# Substitutions in a minibinder against a bacterial ABM domain-containing protein

Target, a bacterial ABM domain-containing protein: MECFIFARFHARRGNESAVARALLEVVAPSREEPGCLSIHAFRSTRDPQLFYIHSRWKDEAAFENHAGLPHTVRFVGRVETLIDHPLEVTRAERIG

Starting binder, 63 residues: MRLTPRERRRALRQLERQYLAGLRFIAAIFEDEGGEDASRRQNRMRRRNRRNYRKRYREIARS

Predicted structure:
Amino acid sequence: MECFIFARFHARRGNESAVARALLEVVAPSREEPGCLSIHAFRSTRDPQLFYIHSRWKDEAAFENHAGLPHTVRFVGRVETLIDHPLEVTRAERIG
Amino acid sequence: MRLTPRERRRALRQLERQYLAGLRFIAAIFEDEGGEDASRRQNRMRRRNRRNYRKRYREIARS
Repeated sequence: MECFIFARFHARRGNESAVARALLEVVAPSREEPGCLSIHAFRSTRDPQLFYIHSRWKDEAAFENHAGLPHTVRFVGRVETLIDHPLEVTRAERIG
Repeated sequence: MRLTPRERRRALRQLERQYLAGLRFIAAIFEDEGGEDASRRQNRMRRRNRRNYRKRYREIARS
């Protein structure tokens, strides 16, 4: 069953560009994973400190594999130094 | 290629930070999820994070 992930990142003031760059660096290799159906990064149009990733995975195992890959591990370590709230990760199922 | 002692210390500190961030990421993935299945999956991910950390630690220490 497909797995949908919403991730939310709140950049510390002044780190907005660095967060954006980190998001772009992780989505590119993630998109190439066999289990990745889609992945995109977003910035809020109202709040320049607020960013999101939405991703879709073949199944939960594919997402869990992604979570342990080198590009993901590096991303998490890097972005954590740039944000002022704990990153939020929400699993969802499609209802429409 | 061998690392200087200063470079090795820096790499190990960075690795430790990545390890701890990985634990918080796993916790975020399973936040508010309970049950036996969620616990098993979380523990599997935590064990993998620890194994990767130990492998990288040995590689850096040996450099």

All structures and binding outcomes described here were computed, and none was tested by experiment.

## Gln18Asp, Glu33Phe, Arg48Lys and Ser63Ala

Under these four substitutions, predicted affinity fell far below that of the starting binder. In the binder's loop, Glu33 had formed a salt bridge with target Arg91, whereas phenylalanine could only rest against it. Lys48 did not keep the hydrogen bond from Arg48 to the backbone of target Glu64, and Asp18 only grazed target Val73, against which the glutamine had packed. Position 63 lay outside the interface. The lost polar interactions probably contributed, and the mutant was discarded.

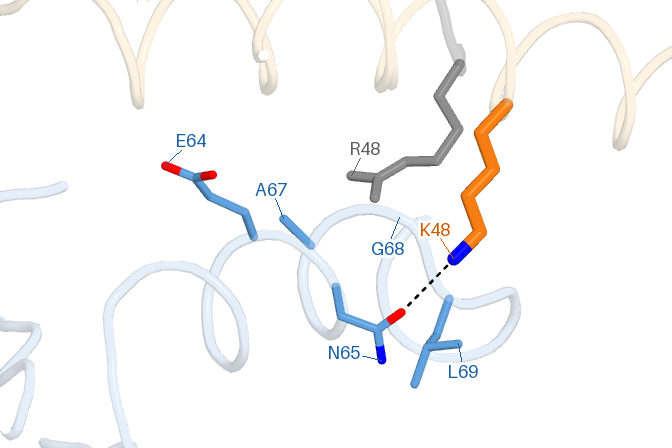
Arg48Lys near target Glu64, Asn65 and Gly68, with the old side chain in gray, the new one in orange and target residues in blue. Throughout, dashed lines are the polar contacts of just the one model drawn; the text follows the consensus of the predictions, so the two can differ.

## Gln18Asp, Arg54Lys and Tyr57Val

Following these substitutions, the binder was predicted to bind more tightly than the starting design. This time Asp18, in the first helix, packed against target Val73 and Arg74 and formed a salt bridge with the arginine, which a neutral glutamine cannot do. Positions 54 and 57 had no lasting target contact before or after, while binder Asn52 gained a hydrogen bond to the backbone of target Gly68. Charge pairing was a plausible source of the gain, although it had not formed in the previous mutant. All three substitutions were carried forward as the best design so far.

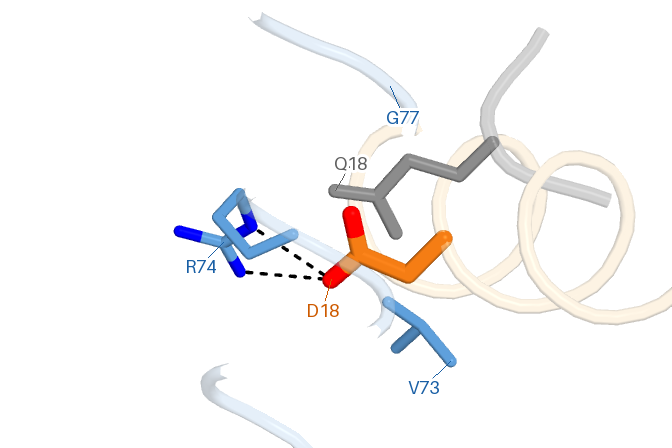
Gln18Asp beside target Val73, Arg74 and Gly77.

## Glu16Lys, Phe25Tyr and Asn49Leu

Predicted affinity after these substitutions stood below that of the best design so far. Binder Phe25, in the first helix, occupied a largely nonpolar patch formed by target Ala67, Thr72, Val76, Leu87 and Val89. Tyrosine kept those contacts but brought a hydroxyl group, which may have been costly to bury. Leu49 gained packing against target Gly68, and position 16 remained away from the target.

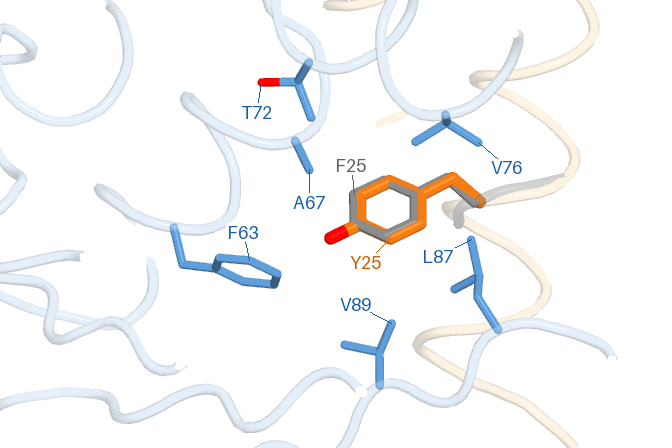
Phe25Tyr among target Ala67, Thr72, Val76, Leu87 and Val89.

## Asp18Tyr, Phe25Trp and Ile29Tyr

Introducing these three aromatic residues greatly lowered predicted binding. Tyr18 lay against target Arg74 without the salt bridge. Trp25 reached target Phe63 but lost Thr72 and Leu87. Tyr29 kept the isoleucine's contacts with target Phe63 and Val89 and extended to Ile5 and Arg91, while the bridge from binder Glu33 to Arg91 disappeared. The larger rings may have disturbed an already close fit.

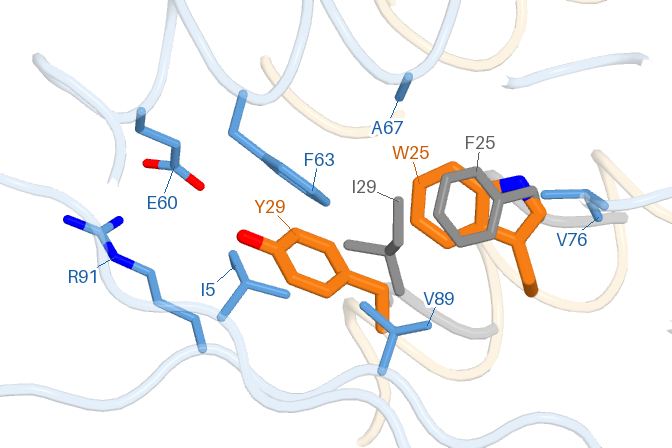
Phe25Trp and Ile29Tyr near target Phe63, Val76, Val89 and Arg91.

## Asp18Tyr and Phe25Tyr

This double mutant's predicted affinity decreased sharply. Tyr25 again retained the phenylalanine's contacts, but Tyr18 gave up both the bridge to target Arg74 and the packing on Val73. Binder Ala21 also lost contact with target Val76. The drop exceeded that of the earlier Phe25Tyr mutant, suggesting an added cost at position 18, although the other substitutions differed too.

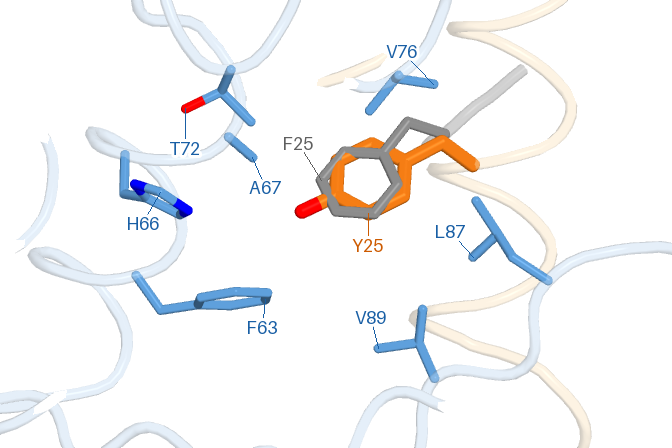
Phe25Tyr with target Phe63, Ala67, Thr72, Val76, Leu87 and Val89.

## Gln14Trp, Gly22Ala, Arg24His and Arg44Tyr

Under these substitutions, predicted affinity remained about level with the best design so far. His24 replaced the arginine's salt bridge to target Glu80 with a hydrogen bond, and Trp14, Ala22 and Tyr44 made no persistent target contact. Binder Arg41 took over from Arg44 in pairing with target Glu64. Binder Asp18 lost its bridge to target Arg74, but new packing by binder Ala21 and Ala28 may have compensated. The substitutions were not retained.

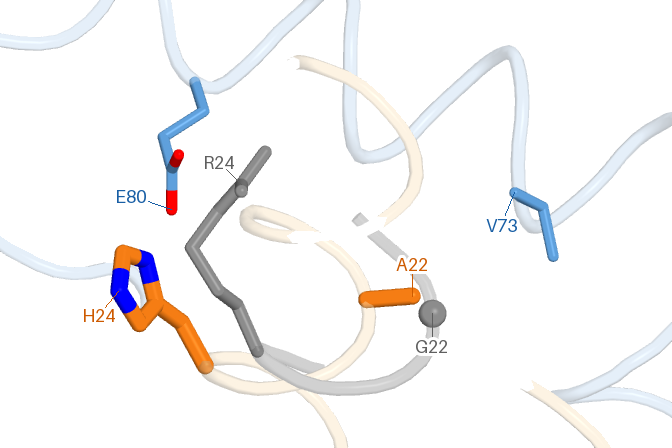
Arg24His and Gly22Ala with target Glu80 and Val73.

## Ile29Val, Arg41Leu, Met45Thr and Arg56Lys

Following these substitutions, the binder was predicted to bind far less tightly, and no reliable binding geometry emerged. Valine shortened a side chain that had packed against target Phe63 and Val89, and Leu41, in the second helix, removed the charge that had paired with target Glu60. The binder's Met45 and Arg56 had touched target Glu64 and Pro70, respectively. The loss could not be assigned to any one change.

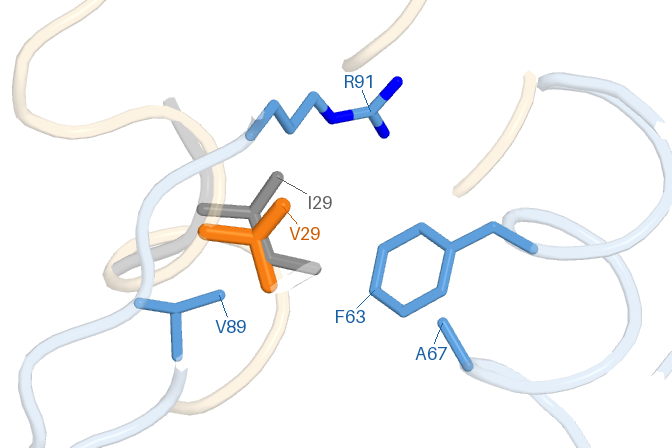
Ile29Val near target Phe63, Ala67, Val89 and Arg91.

## Arg24Val and Phe30Tyr

Predicted affinity after this pair stood below that of the best design so far. Val24 still touched target Glu80 but could offer neither a salt bridge, as arginine had, nor a hydrogen bond, as histidine had. Tyr30 only brushed the target, much like the phenylalanine. The absence of a polar partner for Glu80 was therefore the likelier cause.

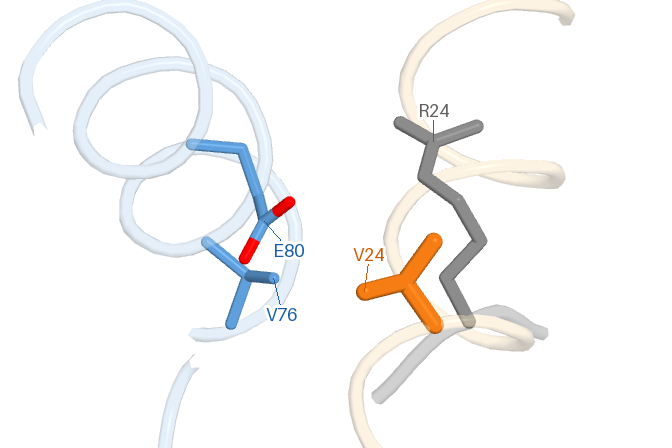
Arg24Val beside target Val76 and Glu80.

## Phe25Met and Glu33Gln

Introducing these two substitutions lowered predicted binding by a wide margin. Met25 kept target Ala67, Thr72 and Val76 but no longer reached Leu87 and Val89, suggesting that a flexible chain filled the patch less well than a ring. Gln33 preserved the glutamate's shape without its charge, and the bridge to target Arg91 was lost. The bridge between binder Asp18 and target Arg74 also disappeared.

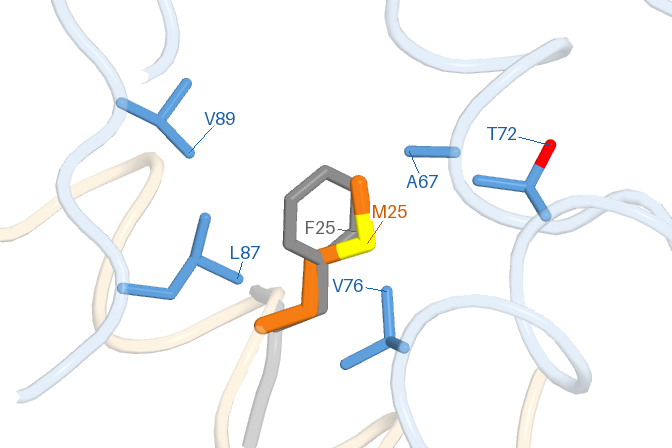
Phe25Met among target Ala67, Thr72, Val76, Leu87 and Val89.

## Asp18Ser, Gly22Asp, Glu33Leu and Arg41Tyr

This mutant's predicted affinity decreased steeply, and the binder could not be placed with confidence. The substitutions removed the charges that had paired binder Asp18, Glu33 and Arg41 with target Arg74, Arg91 and Glu60, respectively. They also put a carboxylate where binder Gly22 had lain near nonpolar target Val73. Together, these changes probably left too little charge complementarity.

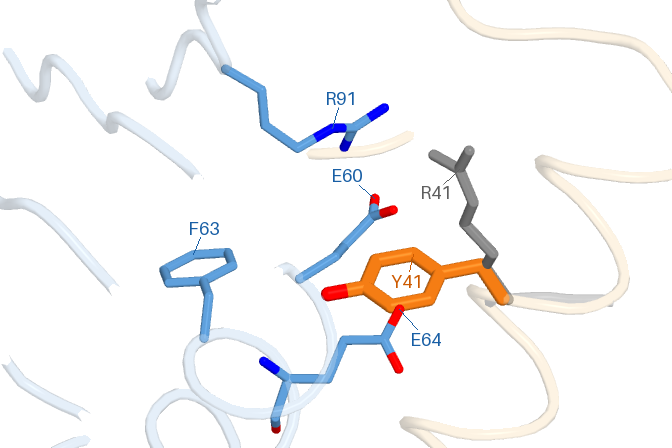
Arg41Tyr near target Glu60, Glu64 and Arg91, with the mutant superimposed on the earlier design's pose.

## Asp18Trp, Ile29Tyr, Glu33Trp and Arg48Gln

Under these substitutions, predicted affinity moved far downward. Trp18 packed against target Val73, Arg74 and Gly77, Tyr29 reached Ile5, and Trp33 lay against Glu60 and Arg91. However, neither tryptophan could keep its predecessor's salt bridge, and the shorter Gln48 lost the hydrogen bond to the backbone of target Glu64. Broader aromatic contact apparently did not make up for these polar interactions.

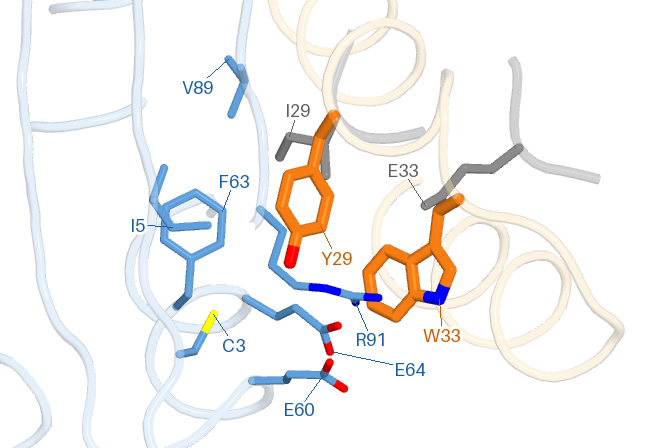
Ile29Tyr and Glu33Trp near target Ile5, Glu60, Phe63, Val89 and Arg91.

## Gln14Arg, Asp18Arg and Ile29Met

Following these substitutions, the binder was expected to bind much less tightly. Arg18 placed a positive charge against target Arg74, where aspartate had formed a salt bridge, and Arg14 lost the glutamine's contact with the same residue. Met29 retained packing against target Phe63 and Val89. Charge repulsion was a reasonable explanation, though a cost from the more flexible methionine could not be excluded.

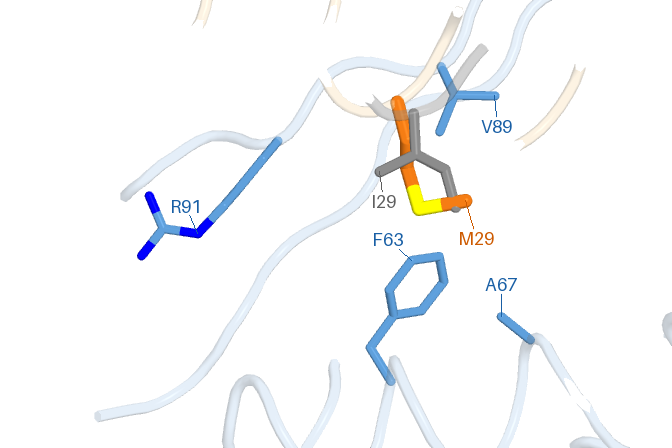
Ile29Met near target Phe63, Ala67, Val89 and Arg91.

## Arg24Tyr, Phe25Tyr, Ile29Trp and Arg41Lys

Predicted affinity after these substitutions stood far below that of the best design so far, with no dependable model of the complex. Tyr24 removed the charge facing target Glu80, while Lys41 kept a positive charge on a shorter side chain. Tyr25 and Trp29 enlarged both binder residues that had packed on target Val89. Crowding was possible, but there were no reliable contacts to confirm it.

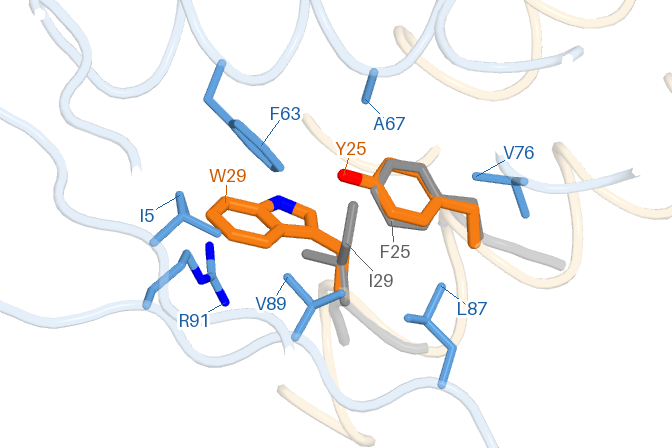
Phe25Tyr and Ile29Trp near target Phe63, Val76, Leu87 and Val89.

## Asp18Val, Phe30Trp and Arg44Tyr

Introducing these substitutions lowered predicted binding. Val18 lost the bridge to target Arg74 and only skimmed Val73 and Gly77. Trp30 gained packing against target Arg91, while Tyr44 gave up the bridge to target Glu64. Because Arg44Tyr had been tolerated in an earlier mutant, the change at position 18 or 30 seemed more likely to be responsible.

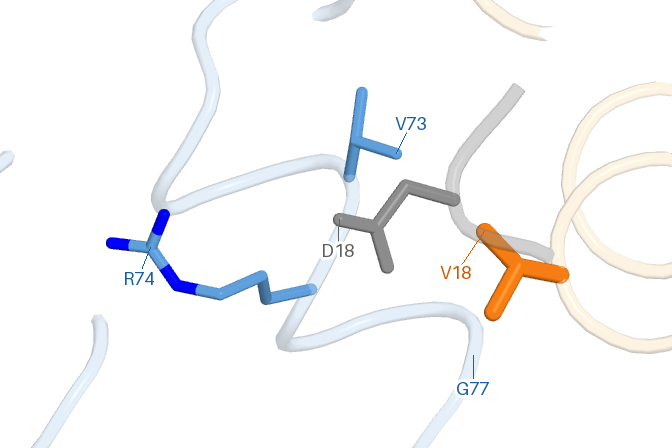
Asp18Val beside target Val73, Arg74 and Gly77.

## Gln14Asn, Gly22Phe, Met45Phe and Arg48Tyr

This mutant's predicted affinity decreased greatly, and its position on the target was uncertain. Binder Gly22 had lain close to target Val73, so a site that accepted alanine may have lacked room for phenylalanine. Phe45 and Tyr48 introduced rings where methionine had packed on target Glu64 and arginine had bonded to its backbone. Asn14 shortened a side chain that had touched target Arg74.

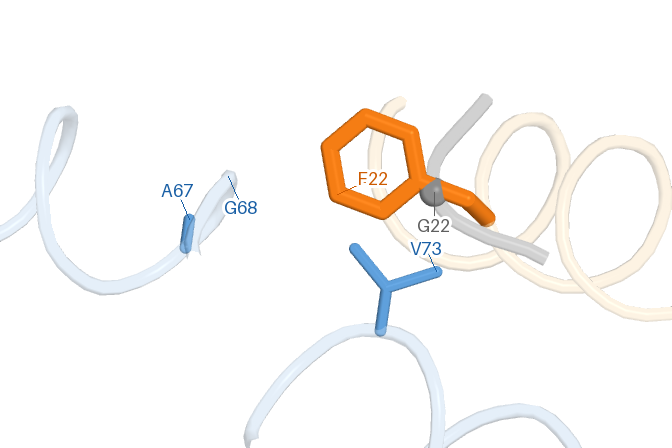
Gly22Phe near target Ala67, Gly68 and Val73.

## Met45Ala and Lys55Glu

Under this pair, predicted affinity moved upward. Ala45, in the second helix, kept little of the methionine's contact with target Glu64. Instead, binder Phe30 and Arg41 packed against that glutamate, and Arg41 switched its salt bridge from target Glu60 to Glu64. Binder Arg44 and Arg48 lost their polar bonds to Glu64. The smaller side chain may have made room for this rearrangement. Glu55 did not engage the target but may have stabilized an arginine-rich helix. Both substitutions were carried forward into a new best design so far.

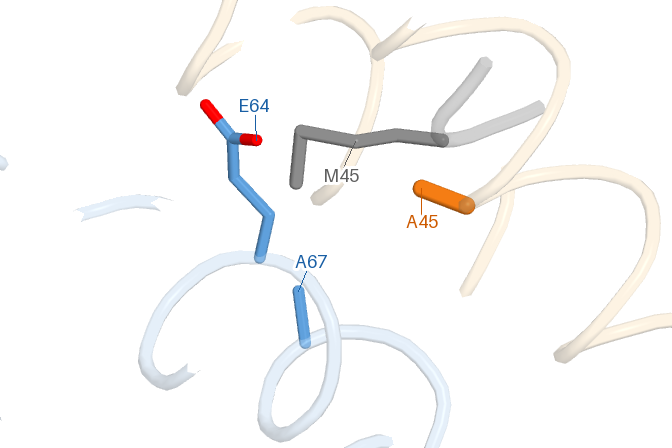
Met45Ala beside target Glu64 and Ala67.

## Gln14Met, Asp18Arg, Phe30Glu and Arg41Met

Following these substitutions, the binder was predicted to bind far less tightly than the best design so far and had no well-defined placement. Arg18 again introduced a like charge near target Arg74, which binder Gln14 had also touched. Glu30 put an acid where phenylalanine had packed on target Glu64, and Met41 removed that glutamate's positive partner. Repulsion at both sites could have contributed.

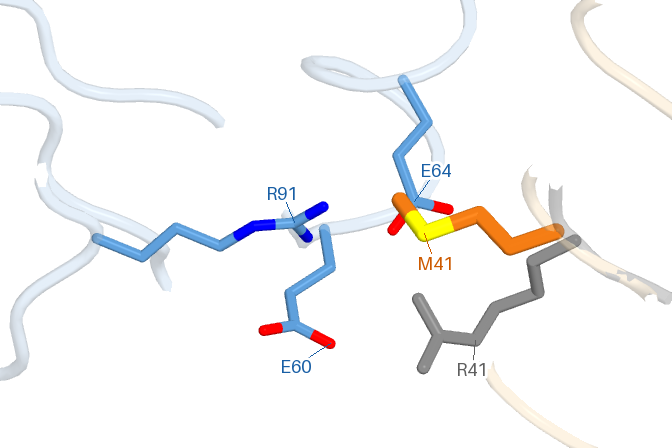
Arg41Met near target Glu60, Glu64 and Arg91, with the mutant superimposed on the earlier design's pose.

## Glu31Arg, Asn49Leu, Arg56Leu and Ala61Arg

Predicted affinity after these substitutions stood above that of the best design so far. In the second helix, Leu49 and Leu56 packed against target Gly68 and Pro70, respectively, which the polar side chains had only grazed. Leucine plausibly suited this uncharged surface, although Asn49Leu had also appeared in a poorer mutant, alongside Glu16Lys and Phe25Tyr. Arg31 and Arg61 made no stable target contact, and binder Arg41 now bridged both target Glu60 and Glu64. All four substitutions were kept.

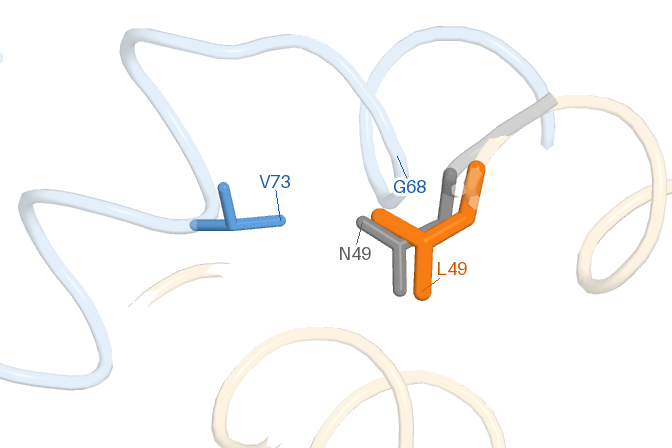
Asn49Leu beside target Gly68 and Val73.

## The final design

The last mutant was the best overall, with a confidently modelled interface and far better predicted binding than the start. It carried Gln18Asp, Glu31Arg, Met45Ala, Asn49Leu, Arg54Lys, Lys55Glu, Arg56Leu, Tyr57Val and Ala61Arg.

Final sequence: MRLTPRERRRALRQLERDYLAGLRFIAAIFRDEGGEDASRRQNRARRRLRRNYKELVREIRRS

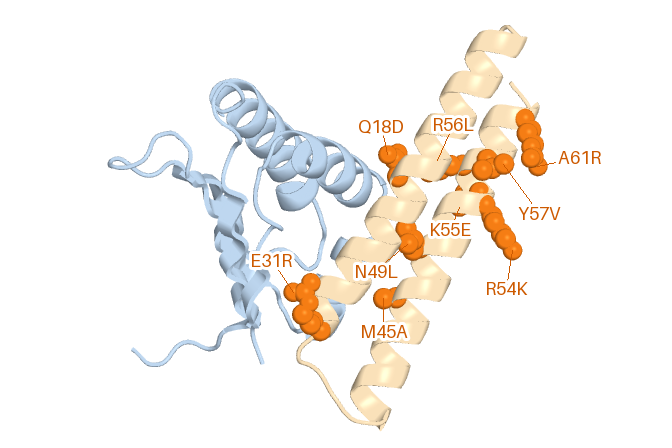
The final complex, with the target in pale blue, the binder in pale orange and side chains that differ from the start as orange spheres.

## What the predictions favored

Because substitutions were always made in groups, preferences at single positions were inferred. The predictions favored a nonpolar center, with binder Phe25 on target Ala67, Thr72, Val76, Leu87 and Val89, and binder Ile29 on target Phe63 and Val89. Every mutant that replaced either residue fared worse.

Around this center, they favored complementary charges: binder Asp18 for target Arg74, Glu33 for Arg91, and Arg41 for Glu60 and Glu64. Target Glu80 was best matched by arginine or histidine at binder position 24. Along the second helix, the favored design had a small residue at 45, arginine at 48 against target Asn65, asparagine at 52 bonded to the backbone of target Gly68, and leucines at 49 and 56 against target Gly68 and Pro70.

The predictions argued against enlarging binder positions 25 and 29, placing a bulky or acidic residue at 22, setting like charges against target Arg74 or Glu64, and trading the salt bridges at 18, 33 and 41 for aromatic contact.